# Antibody binding at the helices and loop of a Sinorhizobium HTH protein

This site asks an antibody to handle two kinds of chemistry at once. Its helices expose arginines and glutamates side by side, and these charges are costly to bury without a partner. Next to them runs a proline-rich loop that offers nonpolar rings and open backbone. The target is an HTH psq-type domain-containing protein from Sinorhizobium.

Target sequence: MPMPNDVAEIASMIRRLEETGMSRKAIAEGANVGASAITRIMLGDAKSPSFRVVNSIKRFYGETFPNADPPQQRFAPGCAPRAGR

Starting antibody Fv: VH: EVQLVQSGAEVKKPGASVKVSCKASGYSFTNYILHWVRQAPGQGLEWIGGILIKVGNKVYRRKFQGRVTMTADTSTSTVYMELSSLRSEDTAVYYCARISRYLVFDVWGQGTLVTVSS VL: DVQVTQSPSSLSASVGDRVTITCRSSQSLLDFLGINLLSWYLHKPGKAPQLLIYEASNRASGVPDRFSGSGSGTDFTLTISSLQPEDFATYYCMQSGSGSFTFGQGTKVEIK

Predicted complex (target, then binder):
């Protein structure tokens, strides 16, 4: 059964926090939510988490990743052999 | 403006350790997550692990657990990767790189060649 | 770990050619929002790798528009619409949706 869109958003945030090396315990502590709430969201068992839980996770995600800008890449200048940096 | 500058090339004997530094500038050091990727000669890119500077958490690829240690010094905006019990197959260019919220490596250091030879 | 496999391992092409490189994942790379956690990098000897494409199809800012990414789930493609001399490099896909980061073996693009 697909996860509701609002739950999928915060599950994606939790996943991205985990992928940077955070444990679920660290995420729960940082977001000031119960560890069981994190687990239920990630298992798909939380159908309607409270606004407080949702906002707490979103706040902590924003604190962890304060730069929301899309990735920028400086493509190498000077494609000629003598070009500097 | 965001730069990662790494320490210079190293030559080591098997069994030794190497410690490579990566100094960050142009952004708030403690808000970023730095990981390490290497490339052995003739081989592809291989992720090693990383450190979340603000909380001090570390993640190491299973292959490297027990041989790698990553630390950070906030006073100098520098991350260190130490690899111990070096073998010839650890010869590689080692890169530090920043992880973005998009789970990509968007800023890279210039690389540090570590050569392990008898 | 999730495996990603590139094809071909190498190719030779002329300036102006259209080049296509594929990347296949052993598991779906879709996240909870339907976003593909697959990226593409360019790597030249003696230089750091450079990000080209993130989330399968989004060009990183500053990357020329001749580079494009497509695909979803397990099958992904990087296309270079008109190969330029500076595009001689090795290209890597990378998955980031499985608790680790796994690169493909690389595709070396040689310009005739």
């Amino acid at each position: 059964m697909p996860m509701p869109n609002d739950v999928a958003e915060i599950a994606s945030m939790i996943r991205r926090l985990e992928e940077t090396g955070m444990s679920r315990k660290a995420i729960a502590e940082g977001a000031n939510v119960g560890a069981s709430a994190i687990t239920r969201i990630m298992l798909g068992d939380a159908k309607s988490p409270s606004f407080r839980v949702v906002n707490s996770i979103k706040r902590f995600y924003g604190e962890t990743f304060p730069n929301a800008d899309p990735p920028q890449q400086r493509f190498a200048p000077g494609c000629a052999p003598r070009a500097g940096r | 403006e965001v730069q990662l500058v790494q320490s210079g090339a190293e030559v080591k004997k098997p069994g030794a350790s190497v410690k490579v530094s990566c100094k960050a500038s142009g952004y708030s050091f403690t808000n970023y997550i730095l990981h390490w990727v290497r490339q052995a000669p003739g081989q592809g890119l291989e992720w090693i692990g990383g450190i979340l500077i603000k909380v001090g958490n570390k993640v190491y690829r299973r292959k490297f657990q027990g041989r790698v240690t990553m630390t950070a010094d906030t006073s100098t905006s520098t991350v260190y990767m130490e690899l111990s019990s070096l073998r010839s197959e650890d010869t590689a260019v080692y890169y530090c790189a920043r992880i973005s919220r998009y789970l990509v490596f968007d800023v890279w250091g210039q690389g540090t060649l570590v050569t392990v030879s008898s | 770990d999730v495996q990603v496999t590139q094809s071909p391992s190498s190719l030779s092409a002329s300036v102006g050619d259209r080049v296509t490189i594929t990347c296949r994942s052993s598991q779906s790379l879709l996240d909870f929002l339907g976003i593909n956690l697959l990226s593409w990098y360019l790597h030249k000897p003696g230089k750091a790798p450079q990000l080209l494409i993130y989330e399968a199809s989004n060009r990183a800012s500053g990357v020329p528009d001749r580079f494009s990414g497509s695909g979803s789930g397990t099958d992904f493609t990087l296309t270079i619409s008109s190969l330029q001399p500076e595009d001689f490099a090795t290209y890597y896909c990378m998955q980031s949706g499985s608790g680790s980061f796994t690169f493909g073996q690389g595709t070396k693009v040689e310009i005739k």

Every structure and binding outcome here comes from computational prediction, not measurement. Antibody residues carry H: or L: for the heavy or light chain, target residues have no prefix, and numbering is sequential along each chain. Each mutant is made from the parent sequence, the best design so far, and succeeds it only by improving on it.

## Heavy-chain CDR2 and CDR3 with light-chain CDR1

The first mutant changes H:leucine 52, which rests against Met22, to phenylalanine. Following this replacement, the target is predicted to be bound better, and the mutant becomes the parent sequence. The ring reaches Thr20 and Gly21 as well as Met22, probably covering this helix end more fully.

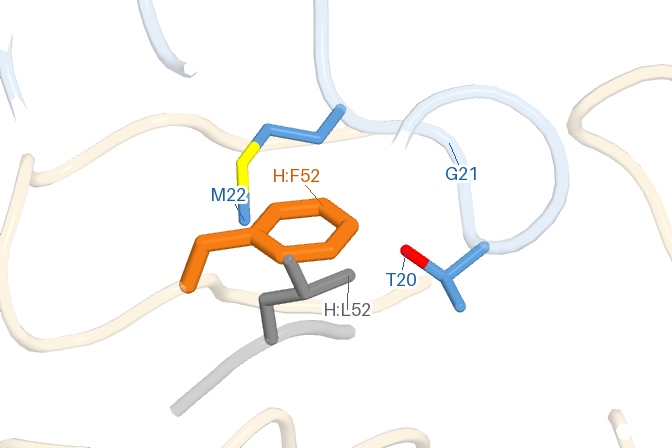
H:leucine 52 (gray) to phenylalanine (orange), with target residues Thr20, Gly21 and Met22 in blue. Each close-up shows one of several predicted models, with close polar atoms joined by dashes; a bond that most other predictions lack is treated as absent in the text.

Four replacements come together: H:lysine 54 to arginine, H:arginine 101 to glutamine, H:leucine 103 to alanine and L:leucine 33 to aspartate. H:Lys54 pairs with Glu63 but lies near Arg59, and H:Arg101 touches Tyr61, Phe65 and Ala68. H:Leu103 meets Arg16 and Glu19, and L:Leu33 meets Ser12. Modelled with the target, this mutant is seemingly a stronger binder, and all four are kept.

In a shifted pose, L:Asp33 hydrogen-bonds to Ser12 and forms a salt bridge with Arg15. H:Arg54 adds Phe60, H:Gln101 retains Phe65 and Ala68, and H:Ala103 retains Glu19. Better charge matching is plausible, though no single replacement can be credited.

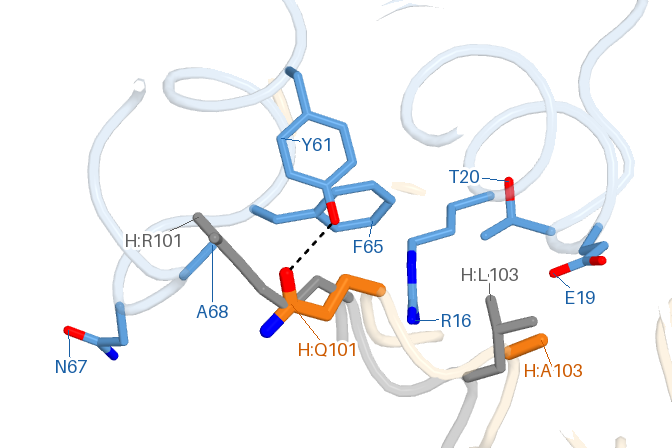
H:arginine 101 to glutamine and H:leucine 103 to alanine, near Arg16, Glu19, Phe65 and Ala68.

Next, H:glutamine 101 goes to tryptophan and H:alanine 103 to histidine, at those same contacts. Here is the call: predicted binding is sharply down. No reliable pose emerges, so crowding by the larger side chains is only a guess.

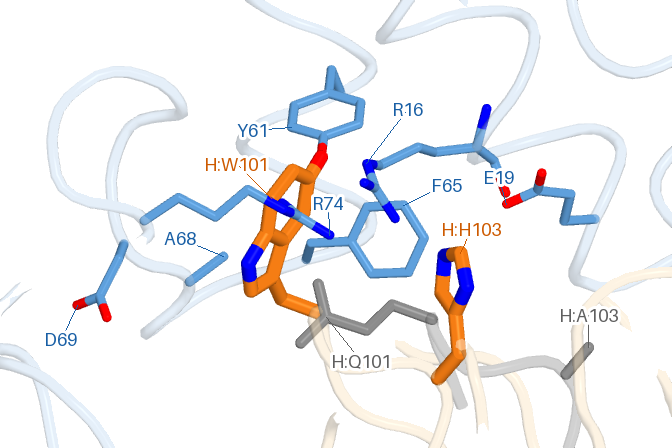
H:glutamine 101 to tryptophan and H:alanine 103 to histidine, with Arg16, Glu19 and Phe65.

Changing H:asparagine 57 to methionine replaces a residue that hydrogen-bonds to Ser23 and touches Ala26. The target is expected to be bound about as well as by the parent sequence. Methionine lies against Met22, Ser23 and Ala26, perhaps trading hydrogen bonds for comparable packing.

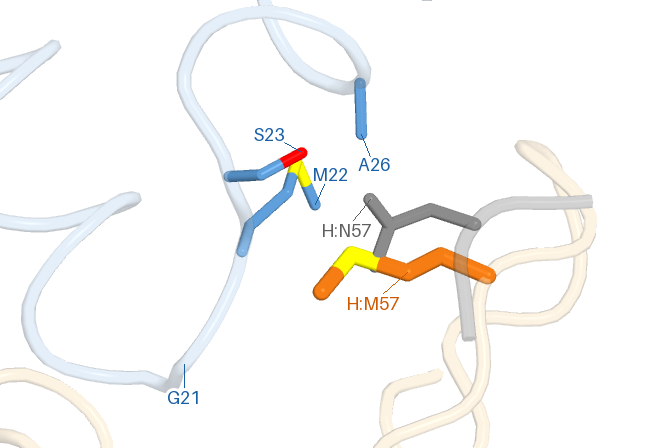
H:asparagine 57 to methionine, beside Met22, Ser23 and Ala26.

Another mutant combines H:isoleucine 99 to asparagine, H:glutamine 101 to phenylalanine, H:alanine 103 to lysine and L:aspartate 33 to tyrosine. Their parental partners include Thr20, Phe65, Glu19 and Arg15, respectively. As modelled, it appears a far weaker binder. Its placement is too uncertain to identify a cause.

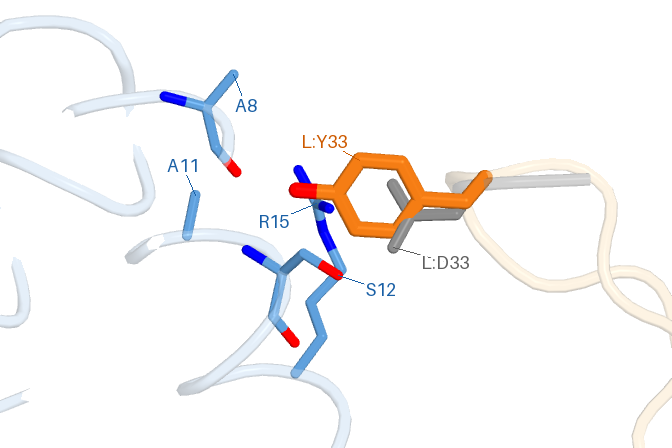
L:aspartate 33 to tyrosine, overlaid on the earlier pose near Ser12 and Arg15.

H:glutamine 101 to glycine and L:aspartate 33 to phenylalanine remove side chains that engage Phe65 and Ala68, and Ser12 and Arg15. Computed binding falls steeply, again without a dependable pose. Loss of the salt bridge or added loop flexibility could contribute.

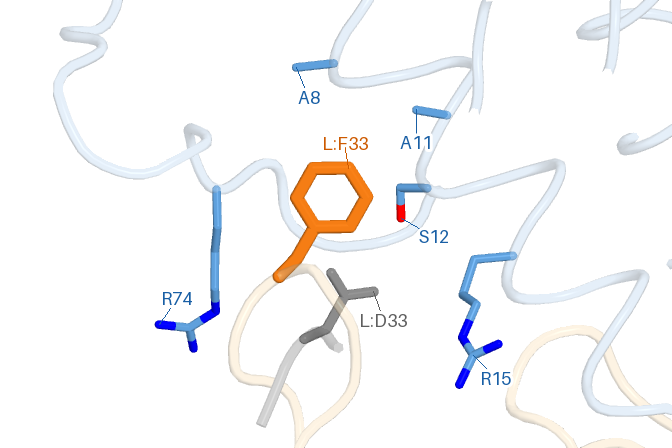
L:aspartate 33 to phenylalanine, with Ser12, Arg15 and Arg74.

## The CDR1 loops and their CDR3 neighbours

H:asparagine 31 to serine is paired with L:aspartate 31 to asparagine. H:Asn31 bonds to the Glu63 backbone, while L:Asp31 sits near the like-charged Glu19. Following these replacements, the target is predicted to be bound better, and both are carried forward. The pose moves, H:Ser31 keeps the backbone bond and touches Pro66, and L:Asn31 hydrogen-bonds to Glu19. Relieved repulsion may contribute, but the two effects are not separated.

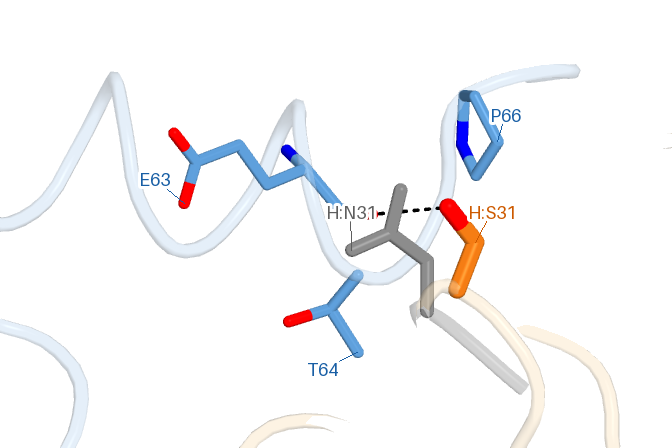
H:asparagine 31 to serine, near Glu63, Thr64 and Pro66.

H:serine 100, which only grazes Thr20 and Phe65, goes to glycine. The modelled mutant is seemingly no different as a binder. Glycine grazes the same pair, suggesting that the hydroxyl adds little.

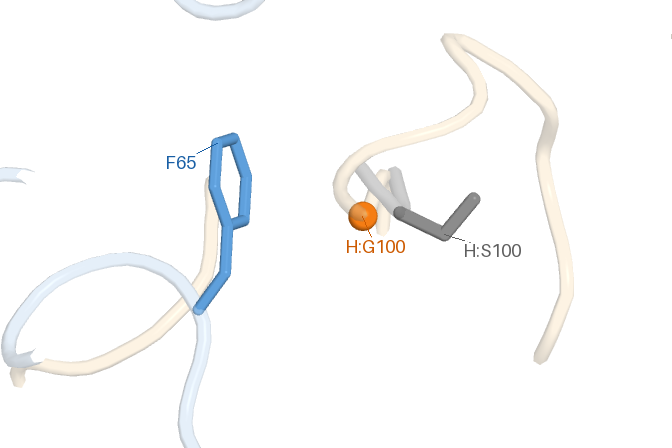
H:serine 100 to glycine, beside Phe65.

The next mutant takes H:serine 31 to tryptophan, L:phenylalanine 32 to tyrosine, L:aspartate 33 to isoleucine and L:glycine 99 to proline. H:Ser31 meets Glu63 and Pro66, L:Phe32 and L:Asp33 share Arg15, and L:Gly99 skims Glu18 and Gly21. The prediction is that binding is far down.

In the altered pose, H:Trp31 covers Phe60, Glu63 and Thr64, L:Tyr32 bonds to Ser12, L:Ile33 meets Arg74 and Phe75, and L:Pro99 has no lasting contact. The missing Arg15 salt bridge is one possible cause.

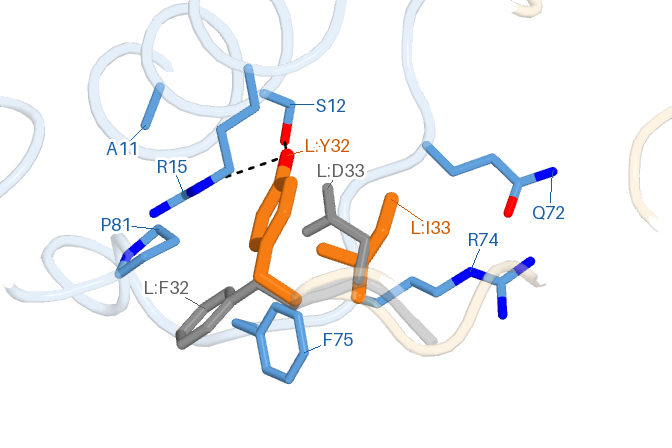
L:phenylalanine 32 to tyrosine and L:aspartate 33 to isoleucine, with Ser12, Arg15, Arg74 and Phe75.

## The CDR2 loops and the Glu63 flank

H:serine 31 to tryptophan returns, now with L:serine 61 to methionine, replacing a residue that brushes Pro71. The target is expected to be bound about as well as by the parent sequence. Tryptophan again covers Phe60, Glu63 and Thr64, and methionine finds no consistent partner. The preceding loss therefore probably involves its light-chain replacements.

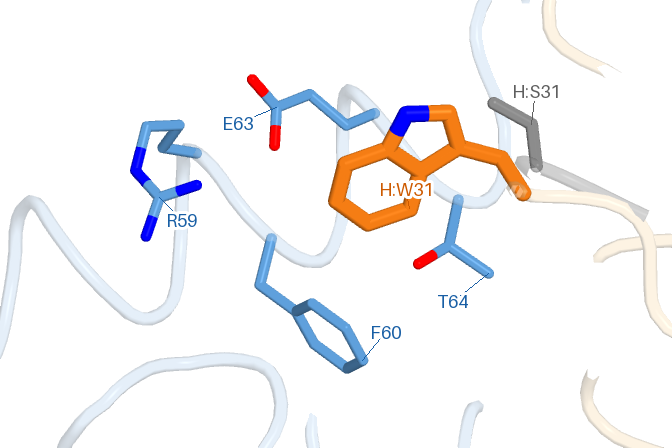
H:serine 31 to tryptophan, near Phe60, Glu63 and Thr64.

L:alanine 60 to tyrosine and L:serine 61 to histidine alter a pair whose only contact is that brush with Pro71. In the modelled complex, this mutant seems neither stronger nor weaker. Neither ring holds a target contact, which may be why.

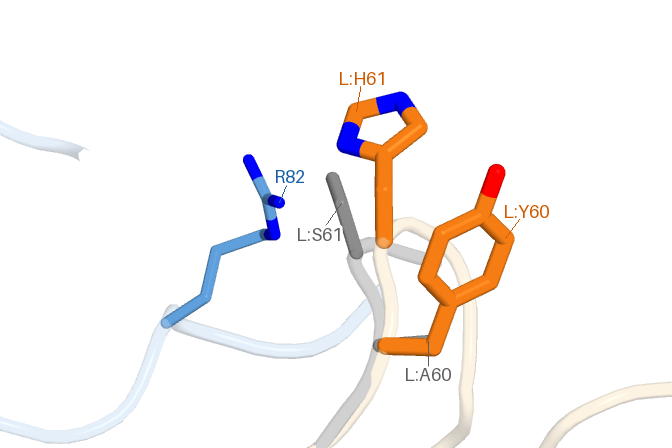
L:alanine 60 to tyrosine and L:serine 61 to histidine, with Arg82.

H:arginine 54 to proline replaces a side chain that leans on Phe60 and pairs with Glu63. Here is the call: predicted binding is flat. Proline keeps neither contact, suggesting that this salt bridge is dispensable.

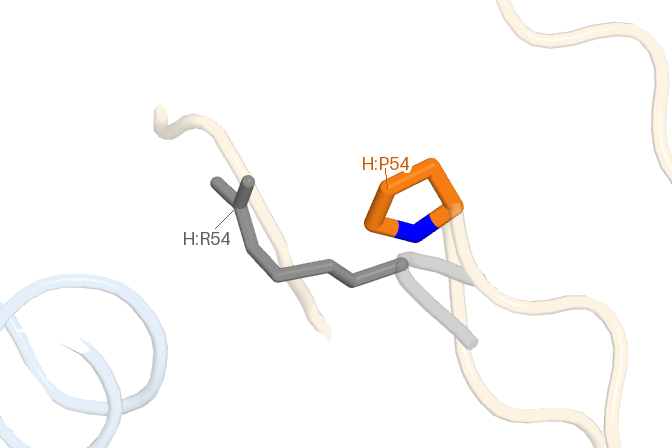
H:arginine 54 to proline, with no target residue close enough to draw.

H:asparagine 57, now touching only Ala26, goes to aspartate. Following this replacement, the target is predicted to be bound about equally well. Aspartate gains hydrogen bonds to Ser23, perhaps repaying only the cost of shedding water.

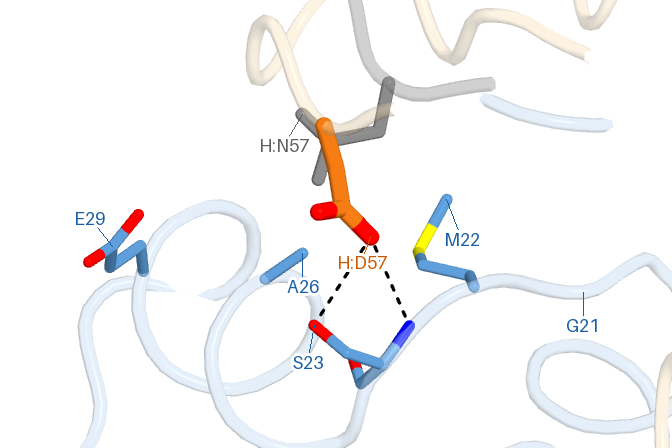
H:asparagine 57 to aspartate, beside Ser23, Ala26 and Glu29.

H:serine 31 to phenylalanine revisits the contact with Pro66 and the Glu63 backbone. The modelled mutant appears comparable to the parent sequence. The ring rests on Glu63, possibly offsetting the lost hydrogen bond.

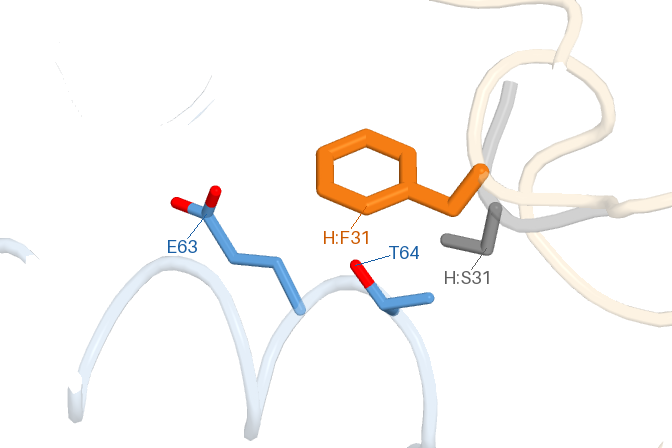
H:serine 31 to phenylalanine, near Glu63 and Thr64.

## Around the helix from Ser12 to Thr20

H:isoleucine 99, which lies against Thr20, goes to serine. The computed call is that binding is down. Serine makes no stable contact, the pose shifts, and H:His35 loses its bond to the Thr20 backbone. The larger nonpolar side chain probably helps seat the helix end.

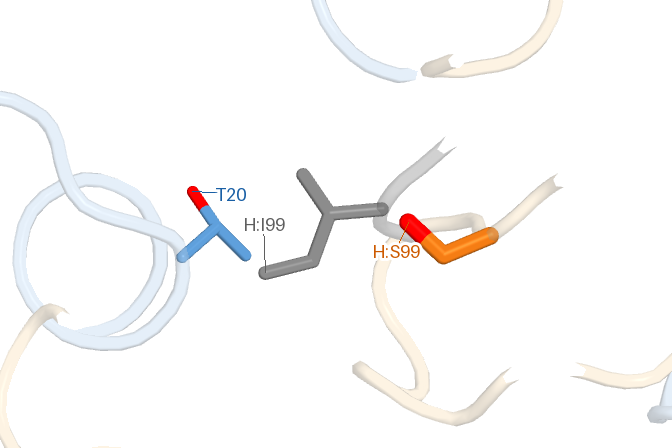
H:isoleucine 99 to serine, beside Thr20.

L:phenylalanine 32, which lies against Arg15, goes to aspartate. The target is predicted to be bound better than by the parent sequence, and the replacement is kept. Aspartate preserves the contact and adds a salt bridge, so Arg15 now has two acidic partners, a likely source of the gain.

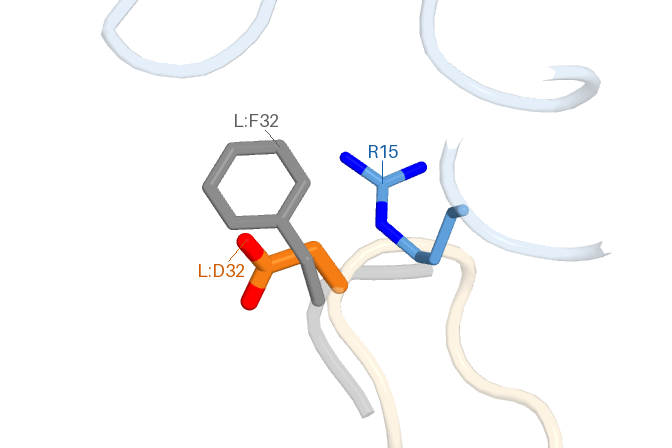
L:phenylalanine 32 to aspartate, beside Arg15.

Four replacements restore starting residues: H:serine 31 to asparagine, H:phenylalanine 52 to leucine, H:glutamine 101 to arginine and L:aspartate 33 to leucine. The outgoing residues' partners include Glu63, Phe60, Asn67 and Arg15, respectively. Modelled with the target, this mutant is seemingly a much weaker binder.

H:Asn31 bonds to Thr64, H:Leu52 touches only Met22, H:Arg101 bonds to the Phe65 and Pro66 backbone, and L:Leu33 touches Ser12 and Arg15 without polar bonds. Reduced packing and lost charge pairing may both matter.

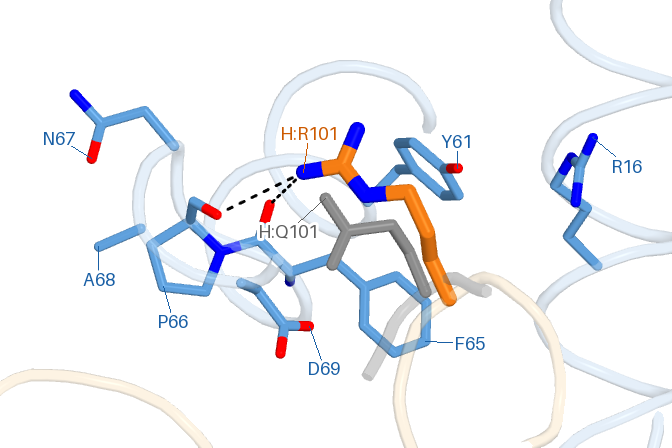
H:glutamine 101 to arginine, with Arg16, Phe65, Pro66 and Asn67.

## The whole interface

The best design is the mutant that introduces L:Asp32, and it is predicted to bind far better than the starting antibody. It also carries H:Ser31, H:Phe52, H:Arg54, H:Gln101, H:Ala103, L:Asn31 and L:Asp33.

Final sequence: VH: EVQLVQSGAEVKKPGASVKVSCKASGYSFTSYILHWVRQAPGQGLEWIGGIFIRVGNKVYRRKFQGRVTMTADTSTSTVYMELSSLRSEDTAVYYCARISQYAVFDVWGQGTLVTVSS VL: DVQVTQSPSSLSASVGDRVTITCRSSQSLLNDDGINLLSWYLHKPGKAPQLLIYEASNRASGVPDRFSGSGSGTDFTLTISSLQPEDFATYYCMQSGSGSFTFGQGTKVEIK

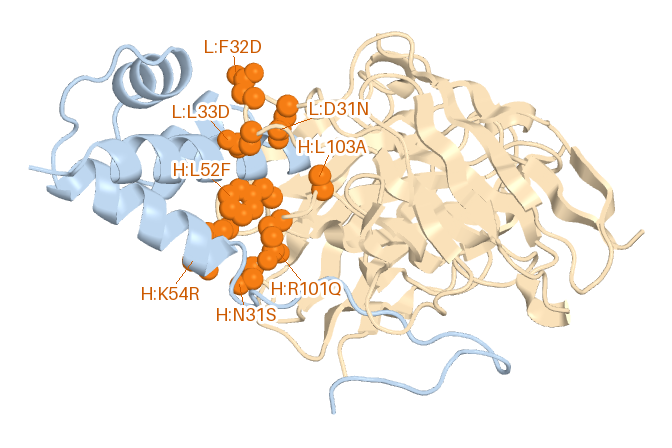
The final complex, with the target pale blue, the antibody pale orange and the changed side chains as orange spheres.

The predictions favor aspartates at L:32 and L:33 around Arg15, an aromatic ring at H:52 against Met22, and nonpolar isoleucine at H:99 against Thr20. They also favor neutral L:Asn31 and small H:Ala103 beside Glu19, and H:Gln101 on Phe65, although these, like L:Asp33, are supported only by combined replacements. In the final model, H:Tyr102 and light-chain framework residues hold the loop around Pro71 and Phe75, but their importance is untested.

Positions H:31, H:54, H:57, H:100, L:60 and L:61 appear tolerant. The predictions argue against a small polar residue at H:99, and against combinations that remove the acid at L:33, replace H:Gln101 or enlarge H:Ala103.